# Reading a minibinder interface on carbamoyl phosphate synthase

The target is the MGS-like domain of the carbamoyl phosphate synthase large chain from Buchnera aphidicola subsp. Acyrthosiphon pisum.

Target sequence: TNMKKSGRVLLSVRNNDKNNIINLAVKLKKLGFKIDATKGTSVALKKSGISSRLVNKVHEGRPHIQDRLKNGEYSYIVNTTSCYQGIKDSKLICRSALQYKVHYDTTVNGAFATVMALNENPIKNIETLQKIHKKIQLFYTKK

Starting binder, 88 residues: SDKEDKKVLKFVYKKDVQSKNRRIMSLLLSGAYESEKGRKELVSLLKEMMKMIKDFIKEYDKGEKSSSKMKRLKMLLKEYRKFYDFFN

Backbone model:
């Protein structure tokens, strides 16, 4: 059960970030990520020709983001809806990402920094590699 | 030294090193290593990259006091070794 598909990114961005997420999504697909998006983000991606798998917010019915997080489906989350602005789903996702040790960016600029570091020189990737290694150990038992 | 750091930067900006790094990161972030094909590709890339880094360090490391970027390159080698040991 813990061997669920990984390398999938969840994108959930506020309206002000929807234009900026397009270039990020392109770079993520080029890196080999499969993309999940909440409805508003999915619509913005579709308008720019970028496919994504629609995922429900917690209140929209199951299976939703929390289910997929618990199942280990995400290796990366970009959520620019605020964890601290009373948006119930964003608070739950943020807490779950911390609990399951999934890398989590709360701004599009932070996400670009993460993705650009992965596309530049490898000595800038050390901290990211360490995080990936910890995630993999969590979901795998060496046989 | 500043000269050693410049040599490390020249090494890591080689097209071959950059393309291997991008493919390694893509396989690790996407989870493609879960398939047998993806796992074998990752192991092969890690082995090749580790050899390239080891050869570079052997040739250019002064031994007693590594520069800042040489130290990070040695750290990178250790991180690749962890993945290699895990997936091989």
């Amino acid at each position: 059960t813990n061997m669920k598909k990984s390398g999938r990114v969840l994108l959930s961005v506020r309206n002000n970030d929807k234009n900026n997420i397009i270039n990020l999504a392109v770079k993520l697909k080029k890196l080999g990520f499969k993309i999940d998006a909440t409805k508003g983000t999915s619509v913005a991606l579709k308008k720019s020709g970028i496919s994504s798998r629609l995922v429900n917010k917690v209140h929209e019915g199951r299976p939703h983001i929390q289910d997929r997080l618990k199942n280990g489906e995400y290796s990366y989350i970009v959520n620019t809806t605020s964890c601290y602005q009373g948006i119930k789903d964003s608070k739950l996702i943020c807490r779950s990402a911390l609990q399951y040790k999934v890398h989590y960016d709360t701004t599009v600029n932070g996400a670009f920094a993460t993705v650009m570091a992965l596309n530049e020189n490898p000595i800038k990737n050390i901290e990211t590699l360490q995080k990936i290694h910890k995630k993999i150990q969590l979901f795998y038992t060496k046989k | 030294s500043d000269k050693e750091d410049k040599k490390v930067l020249k090494f890591v900006y080689k097209k071959d090193v950059q393309s291997k790094n991008r493919r390694i990161m893509s396989l690790l972030l996407s989870g493609a290593y879960e398939s047998e094909k993806g796992r074998k590709e990752l192991v092969s890339l890690l082995k090749e990259m580790m050899k390239m880094i080891k050869d570079f360090i052997k040739e250019y490391d002064k031994g007693e006091k590594s520069s800042s970027k040489m130290k990070r390159l040695k750290m990178l080698l250790k991180e690749y070794r962890k993945f290699y040991d895990f997936f091989n």

The site is a largely helical stretch near the target's C-terminus. It offers nonpolar side chains, including Pro122, Ile123, Ile126, Leu129, Ile132 and Ile136, with polar Glu127 and Gln130 alongside. The starting binder meets it mainly through its second and fourth helices.

Each design edits the incumbent, the best binder so far, which is initially the starting one. All structures and outcomes here are computed, and none has been checked by experiment.

## 1. Binder positions 75, 82 and 86

Problem: What happens with leucine in place of Met75, tyrosine in place of Lys82 and tyrosine in place of Phe86?

Solution: Predicted affinity falls. In the incumbent, these fourth-helix residues rest on the target's Ile126, His133 and the Ile136/Tyr140 pair, respectively. The variant has no reliable pose, so the cause stays unclear.

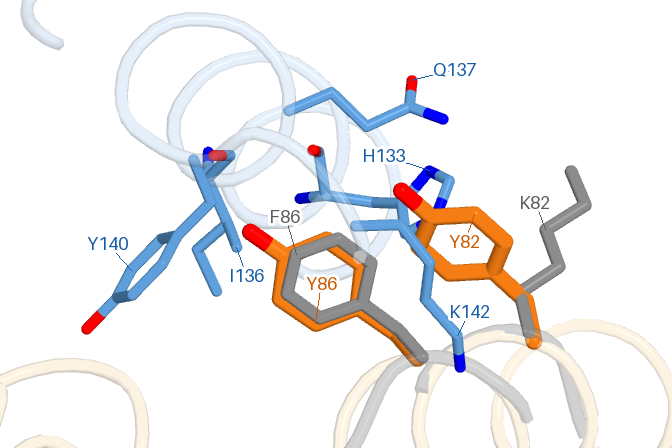
Tyrosines in place of binder Lys82 and Phe86, overlaid on the incumbent's pose near His133, Ile136 and Tyr140, with old side chains gray, new ones orange and target residues blue. Here and below, any dashes link polar atoms that lie close in one sampled model; the text goes by what most predictions agree on, which may be fewer bonds.

## 2. Binder positions 33 and 83

Problem: How does asparagine fare in place of both Tyr33 and Phe83?

Solution: The predicted loss is large, and the pose becomes uncertain. The incumbent's loop residue Tyr33 covers target Ile136 and Tyr140, while its Phe83 covers target Leu129, Ile132 and His133. Small polar amides probably make poor substitutes on this mostly greasy surface.

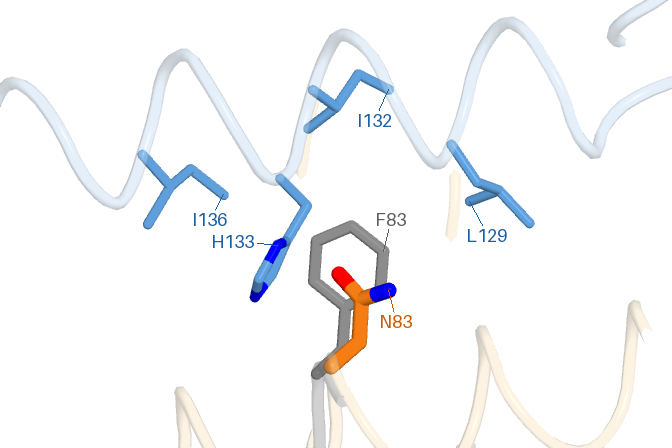
Asparagine in place of binder Phe83, overlaid near target Leu129, Ile132 and His133.

## 3. Binder positions 34, 79 and 80

Problem: What about tyrosine in place of Glu34, histidine in place of Glu79 and leucine in place of Tyr80?

Solution: This design is predicted to bind worse. The binder's Glu34 only grazes target Tyr140, but its Glu79 hydrogen-bonds to target Gln130 and, like its Tyr80, touches target Leu129. Disturbing that pair may matter, though no dependable pose shows it.

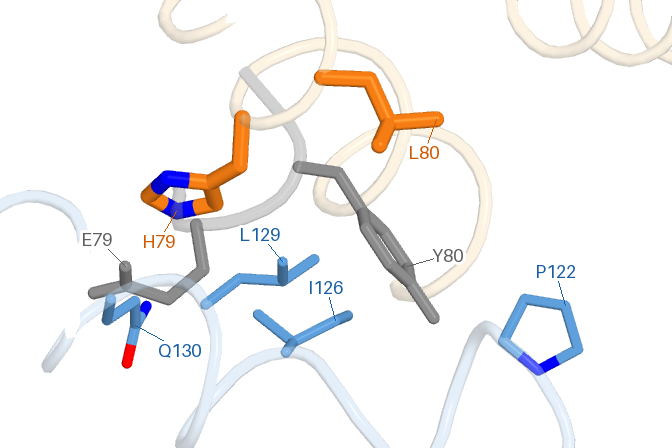
Histidine and leucine in place of binder Glu79 and Tyr80, beside target Leu129 and Gln130.

## 4. Binder positions 31, 76 and 83

Problem: What follows from methionine in place of Gly31, phenylalanine in place of Leu76 and leucine in place of Phe83?

Solution: The modelled interaction gets much weaker, with no trustworthy pose. The incumbent's Leu76 nestles against target Pro122, Ile123 and Ile126, where a ring may fit badly. Losing the loop's flexible glycine, which has no steady contact, or the ring at binder position 83 could also contribute.

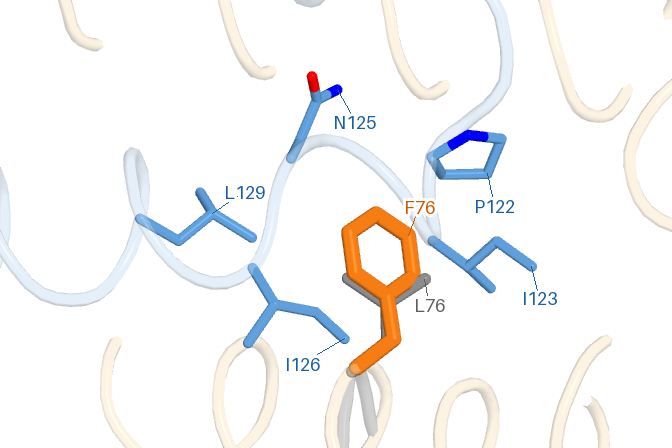
Phenylalanine in place of binder Leu76, overlaid near target Pro122, Ile123 and Ile126.

## 5. Binder positions 73, 76 and 83

Problem: How does the binder respond to methionine in place of Leu73, isoleucine in place of Leu76 and lysine in place of Phe83?

Solution: The edits are predicted to impair binding, and the placement is unresolved. Both original leucines touch target Ile123. Their replacements stay nonpolar but change shape, while the lysine could bring charge near target Leu129 and Ile132.

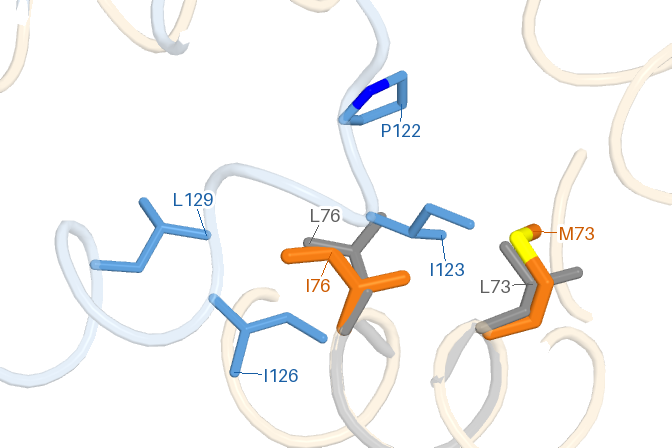
Methionine and isoleucine in place of binder Leu73 and Leu76, overlaid near target Ile123 and Ile126.

## 6. Binder positions 12 and 31

Problem: What comes of histidine in place of Val12 and asparagine in place of Gly31?

Solution: The result is a predicted loss. Val12, on the binder's first helix, leans on target Pro122, and a larger, more polar ring may suit that spot less well. Without a credible pose, the loop edit remains a suspect too.

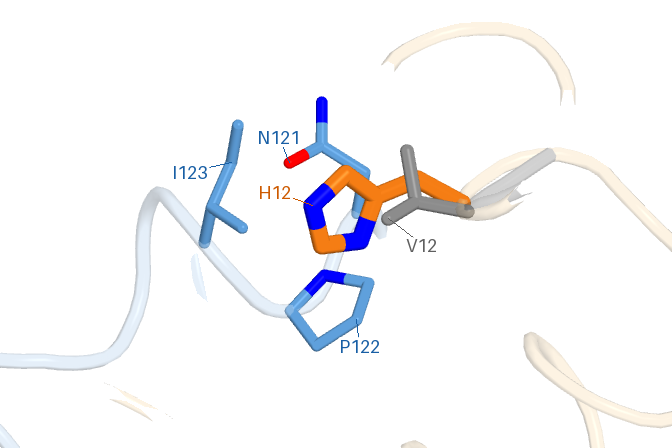
Histidine in place of binder Val12, overlaid near target Asn121, Pro122 and Ile123.

## 7. Binder positions 29 and 34

Problem: What is the effect of lysine in place of Leu29 and tyrosine in place of Glu34?

Solution: Predicted affinity drops. The binder's Leu29 sits against target Ile132, whereas the lysine merely brushes Ile132 and Thr128. The pose shifts, and the new tyrosine reaches target Phe139 while binder Tyr33 loses target Tyr140. The added contact apparently cannot repay the lost packing.

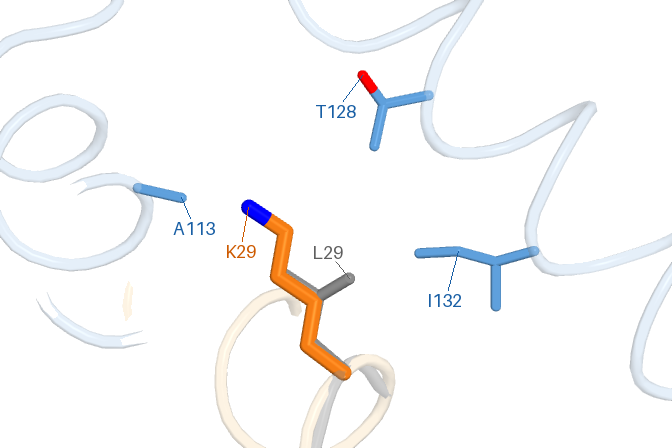
Lysine in place of binder Leu29 near target Thr128 and Ile132, with the old binder laid onto the new pose.

## 8. Binder positions 28, 31 and 76

Problem: What happens with isoleucine in place of Leu28, serine in place of Gly31 and glutamine in place of Leu76?

Solution: This design is predicted to bind far worse, and no firm pose emerges. Glutamine would put a polar group among target Pro122, Ile123 and Ile126, a plausible cost. The binder's Leu28, which touches target Ile132, and its loop glycine change too, so blame cannot be assigned.

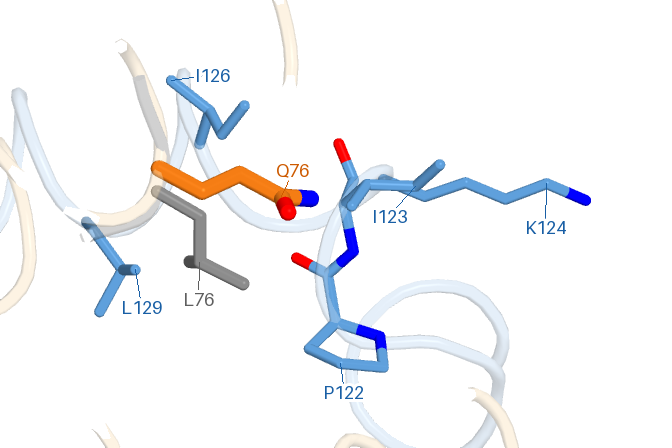
Glutamine in place of binder Leu76, overlaid near target Pro122, Ile123 and Ile126.

## 9. Binder positions 9, 69 and 79

Problem: What about isoleucine in place of Leu9, with histidine in place of both Lys69 and Glu79?

Solution: The modelled interaction weakens and its geometry is uncertain. The incumbent's Leu9 has no steady target contact, its Lys69 lies against target Ile123, and its Glu79 bonds to target Gln130. Histidine at position 79 again accompanies a predicted loss, though never as a lone edit.

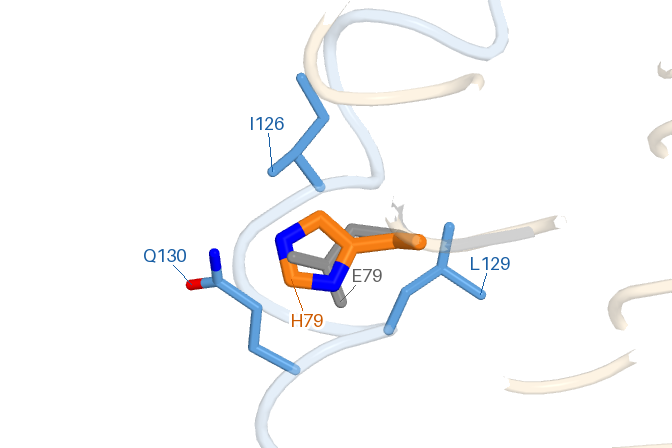
Histidine in place of binder Glu79, overlaid near target Ile126, Leu129 and Gln130.

## 10. Binder positions 17 and 33

Problem: How do phenylalanine in place of Val17 and tryptophan in place of Tyr33 fare?

Solution: Predicted affinity is about the same, so the incumbent stays. The phenylalanine settles on target Pro122, which valine hardly reaches, and tryptophan retains target Ile136 and Tyr140. Meanwhile, binder Asn21 loses its hydrogen bond to target Asn125, and binder Met25 and Leu28 lose some packing. These changes may cancel.

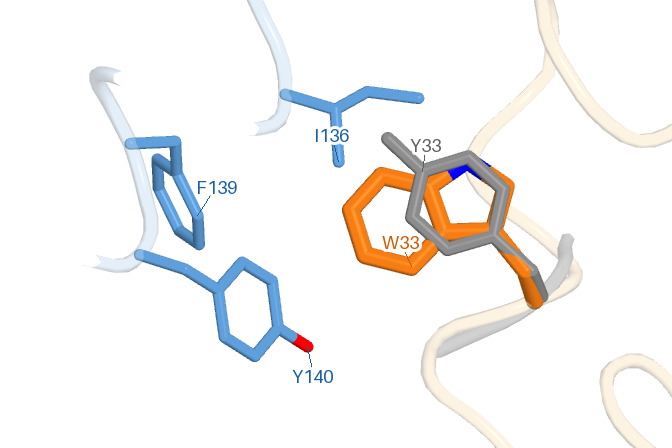
Tryptophan in place of binder Tyr33 near target Ile136 and Tyr140, with the old binder laid onto the new pose.

## 11. Binder positions 22 and 76

Problem: What follows from glutamate in place of Arg22 and tryptophan in place of Leu76?

Solution: Predicted affinity falls sharply, leaving no reliable pose. The binder's Arg22 only skims target Leu118, while its Leu76 is well engaged. Tryptophan may fit that leucine's niche poorly, although the charge reversal cannot be excluded.

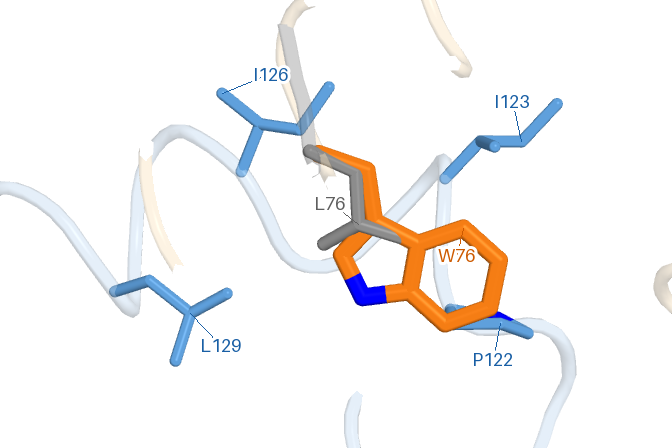
Tryptophan in place of binder Leu76, overlaid near target Pro122, Ile123 and Ile126.

## 12. Binder positions 21 and 76

Problem: What does phenylalanine do in place of both Asn21 and Leu76?

Solution: A large predicted loss follows, without a dependable pose. The binder's Asn21 touches target Pro122 and hydrogen-bonds to target Asn125, a bond phenylalanine's ring cannot make. Yet every design replacing binder Leu76 so far is predicted to bind worse, which makes that edit the likelier suspect.

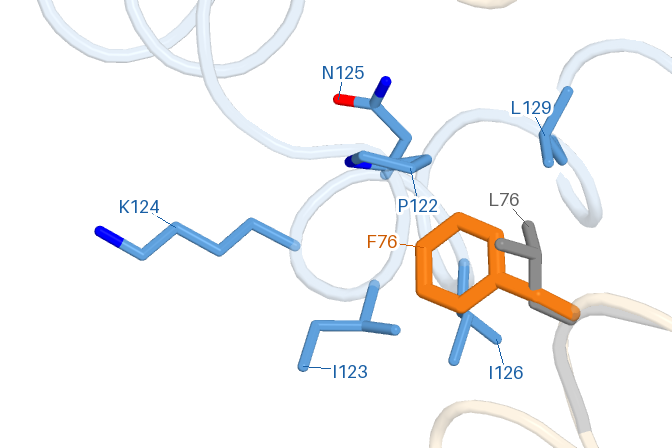
Phenylalanine in place of binder Leu76, overlaid near target Pro122, Ile123 and Ile126.

## 13. Binder positions 13, 69 and 73

Problem: What comes of methionine in place of Tyr13, asparagine in place of Lys69 and glutamate in place of Leu73?

Solution: The edits are predicted to impair binding severely, and the pose is unsettled. The incumbent's Tyr13 touches target Asn121, while its Lys69 and Leu73 cover target Ile123. A short amide and a carboxylate probably shelter that isoleucine poorly.

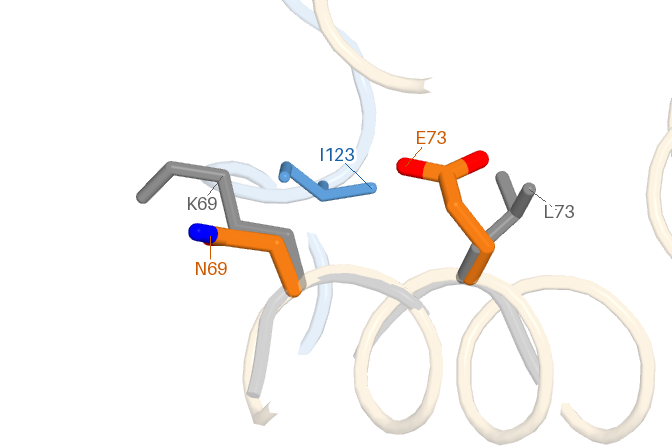
Asparagine and glutamate in place of binder Lys69 and Leu73, overlaid near target Ile123.

## 14. Binder positions 34 and 72

Problem: What happens with leucine in place of Glu34 and tyrosine in place of Arg72?

Solution: The modelled interaction gets far weaker, with no convincing pose. The binder's Arg72 forms a salt bridge with target Glu127, hydrogen-bonds to the backbone of target Ile123 and lies along target Ile126. Tyrosine cannot reproduce that combination, which likely matters more than the faint contact of binder Glu34.

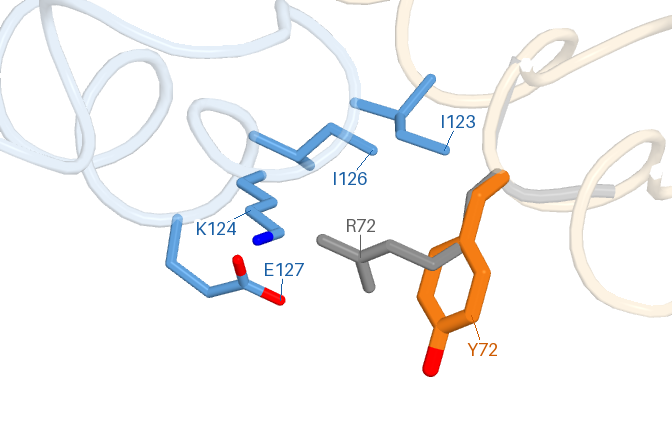
Tyrosine in place of binder Arg72, overlaid near target Ile123, Ile126 and Glu127.

## 15. Binder positions 22 and 79

Problem: How do phenylalanine in place of Arg22 and threonine in place of Glu79 fare?

Solution: Predicted binding is essentially unchanged, and the incumbent remains. In a shifted pose, the ring meets target His103, Thr114 and Leu118, and binder Met25 gains target Ala117. Threonine keeps target Leu129 but loses Gln130, and the binder's second helix gives up contacts with target Asn125 and Ile132. New packing may offset those losses.

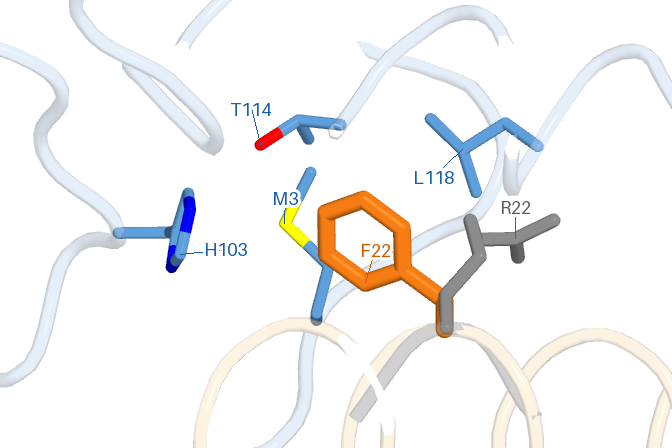
Phenylalanine in place of binder Arg22 near target His103, Thr114 and Leu118, with the old binder laid onto the new pose.

## 16. Binder positions 21 and 83

Problem: What is the effect of tryptophan in place of Asn21 and valine in place of Phe83?

Solution: Predicted affinity rises, and both edits pass into a new incumbent. Tryptophan gives up asparagine's bond to target Asn125 but spreads over target Ala117, Pro122, Asn125 and Leu129, hydrogen-bonding to the backbone at Ala117 and Glu120. Valine keeps only target His133.

The pose shifts, bringing binder Leu28 to target Ile136 and binder Leu29 to target Tyr76. Tryptophan's broad ring and hydrogen-bond donor plausibly drive the gain, perhaps taking over Leu129 from the departed phenylalanine, but neither edit is tested alone.

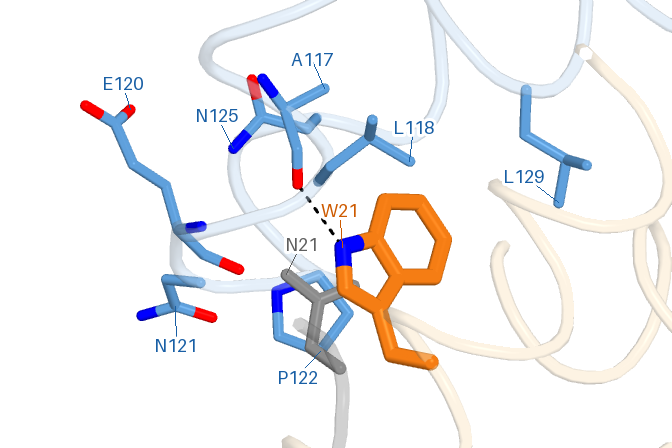
Tryptophan in place of binder Asn21, among target Ala117, Glu120, Pro122 and Leu129.

## 17. Binder positions 13, 29 and 80

Problem: What about asparagine in place of Tyr13, methionine in place of Leu29 and phenylalanine in place of Tyr80?

Solution: The predicted gain is large, and all three edits carry forward. Methionine keeps leucine's contacts with target Tyr76, His103 and Thr114, adds Leu118 and Ile132, and forms a backbone-to-backbone hydrogen bond with His103. Its longer, flexible chain may fill this recess better.

Phenylalanine stays on target Leu129. Asparagine loses tyrosine's hydrogen bond to target Asn121, but binder Val12 and Gln18 now touch that residue. The credit belongs to the set.

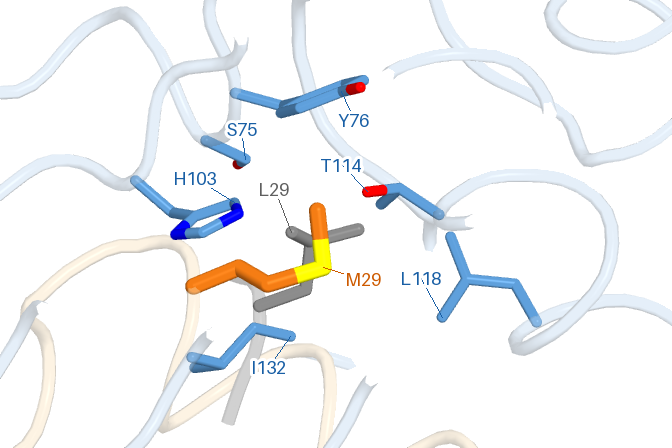
Methionine in place of binder Leu29, among target Tyr76, His103, Thr114, Leu118 and Ile132.

## 18. Binder positions 5, 45 and 79

Problem: What follows from asparagine in place of Asp5, with alanine in place of both Leu45 and Glu79?

Solution: This design is predicted to bind much worse and is set aside. Alanine at position 79 loses the hydrogen bond to target Gln130. Elsewhere, binder Met25 loses target Ile132 and binder Met29 loses its bond to target His103, though binder Leu28 gains one.

Design 15 drops the Gln130 bond without a net predicted loss, so that bond may not be the whole explanation. Binder positions 5 and 45 make no steady target contact, but shrinking Leu45 could loosen the binder's own fold.

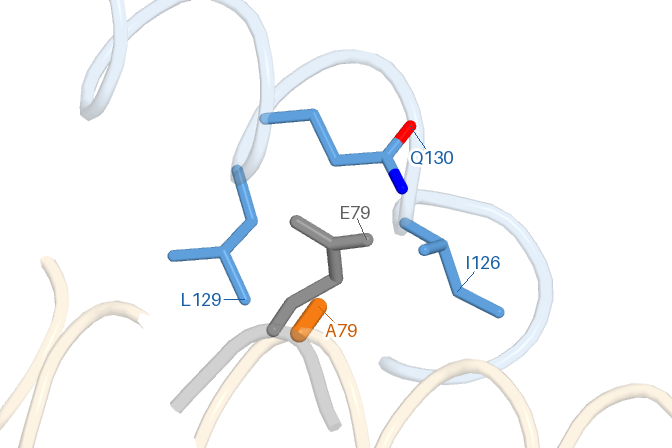
Alanine in place of binder Glu79, near target Ile126, Leu129 and Gln130.

## What this target wants

The best binder is design 17, with a confidently modelled interface and predicted binding far better than at the start. It carries Asn13, Trp21, Met29, Phe80 and Val83.

Final sequence: SDKEDKKVLKFVNKKDVQSKWRRIMSLLMSGAYESEKGRKELVSLLKEMMKMIKDFIKEYDKGEKSSSKMKRLKMLLKEFRKVYDFFN

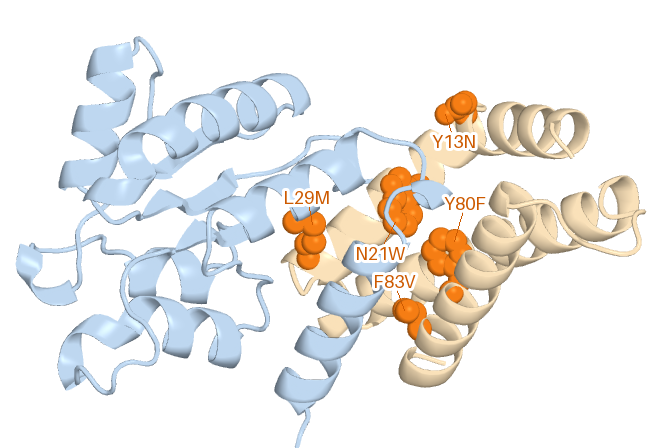
The final complex, with the target pale blue, the binder pale orange and side chains that differ from the start as orange spheres.

On the binder's second helix, the predictions favor tryptophan at position 21, covering target Ala117, Pro122 and Leu129 while bonding to the backbone. They also favor a flexible nonpolar side chain at 29, reaching between target Tyr76, His103, Leu118 and Ile132.

On the fourth helix, they favor keeping Leu76 against target Pro122 and Ile126, Lys69 and Leu73 over target Ile123, Arg72 paired with target Glu127, and Glu79 beside target Gln130. Aromatic rings at binder positions 33 and 86 cover target Ile136 and Tyr140, and another at 80 meets target Leu129. Position 83 can be as small as valine when Trp21 is present.

The edits to avoid are polar or charged replacements at binder positions 29, 73 and 83, and any tested substitute for Leu76 or Arg72. Since every design combines edits, these are predicted preferences whose individual effects remain unmeasured.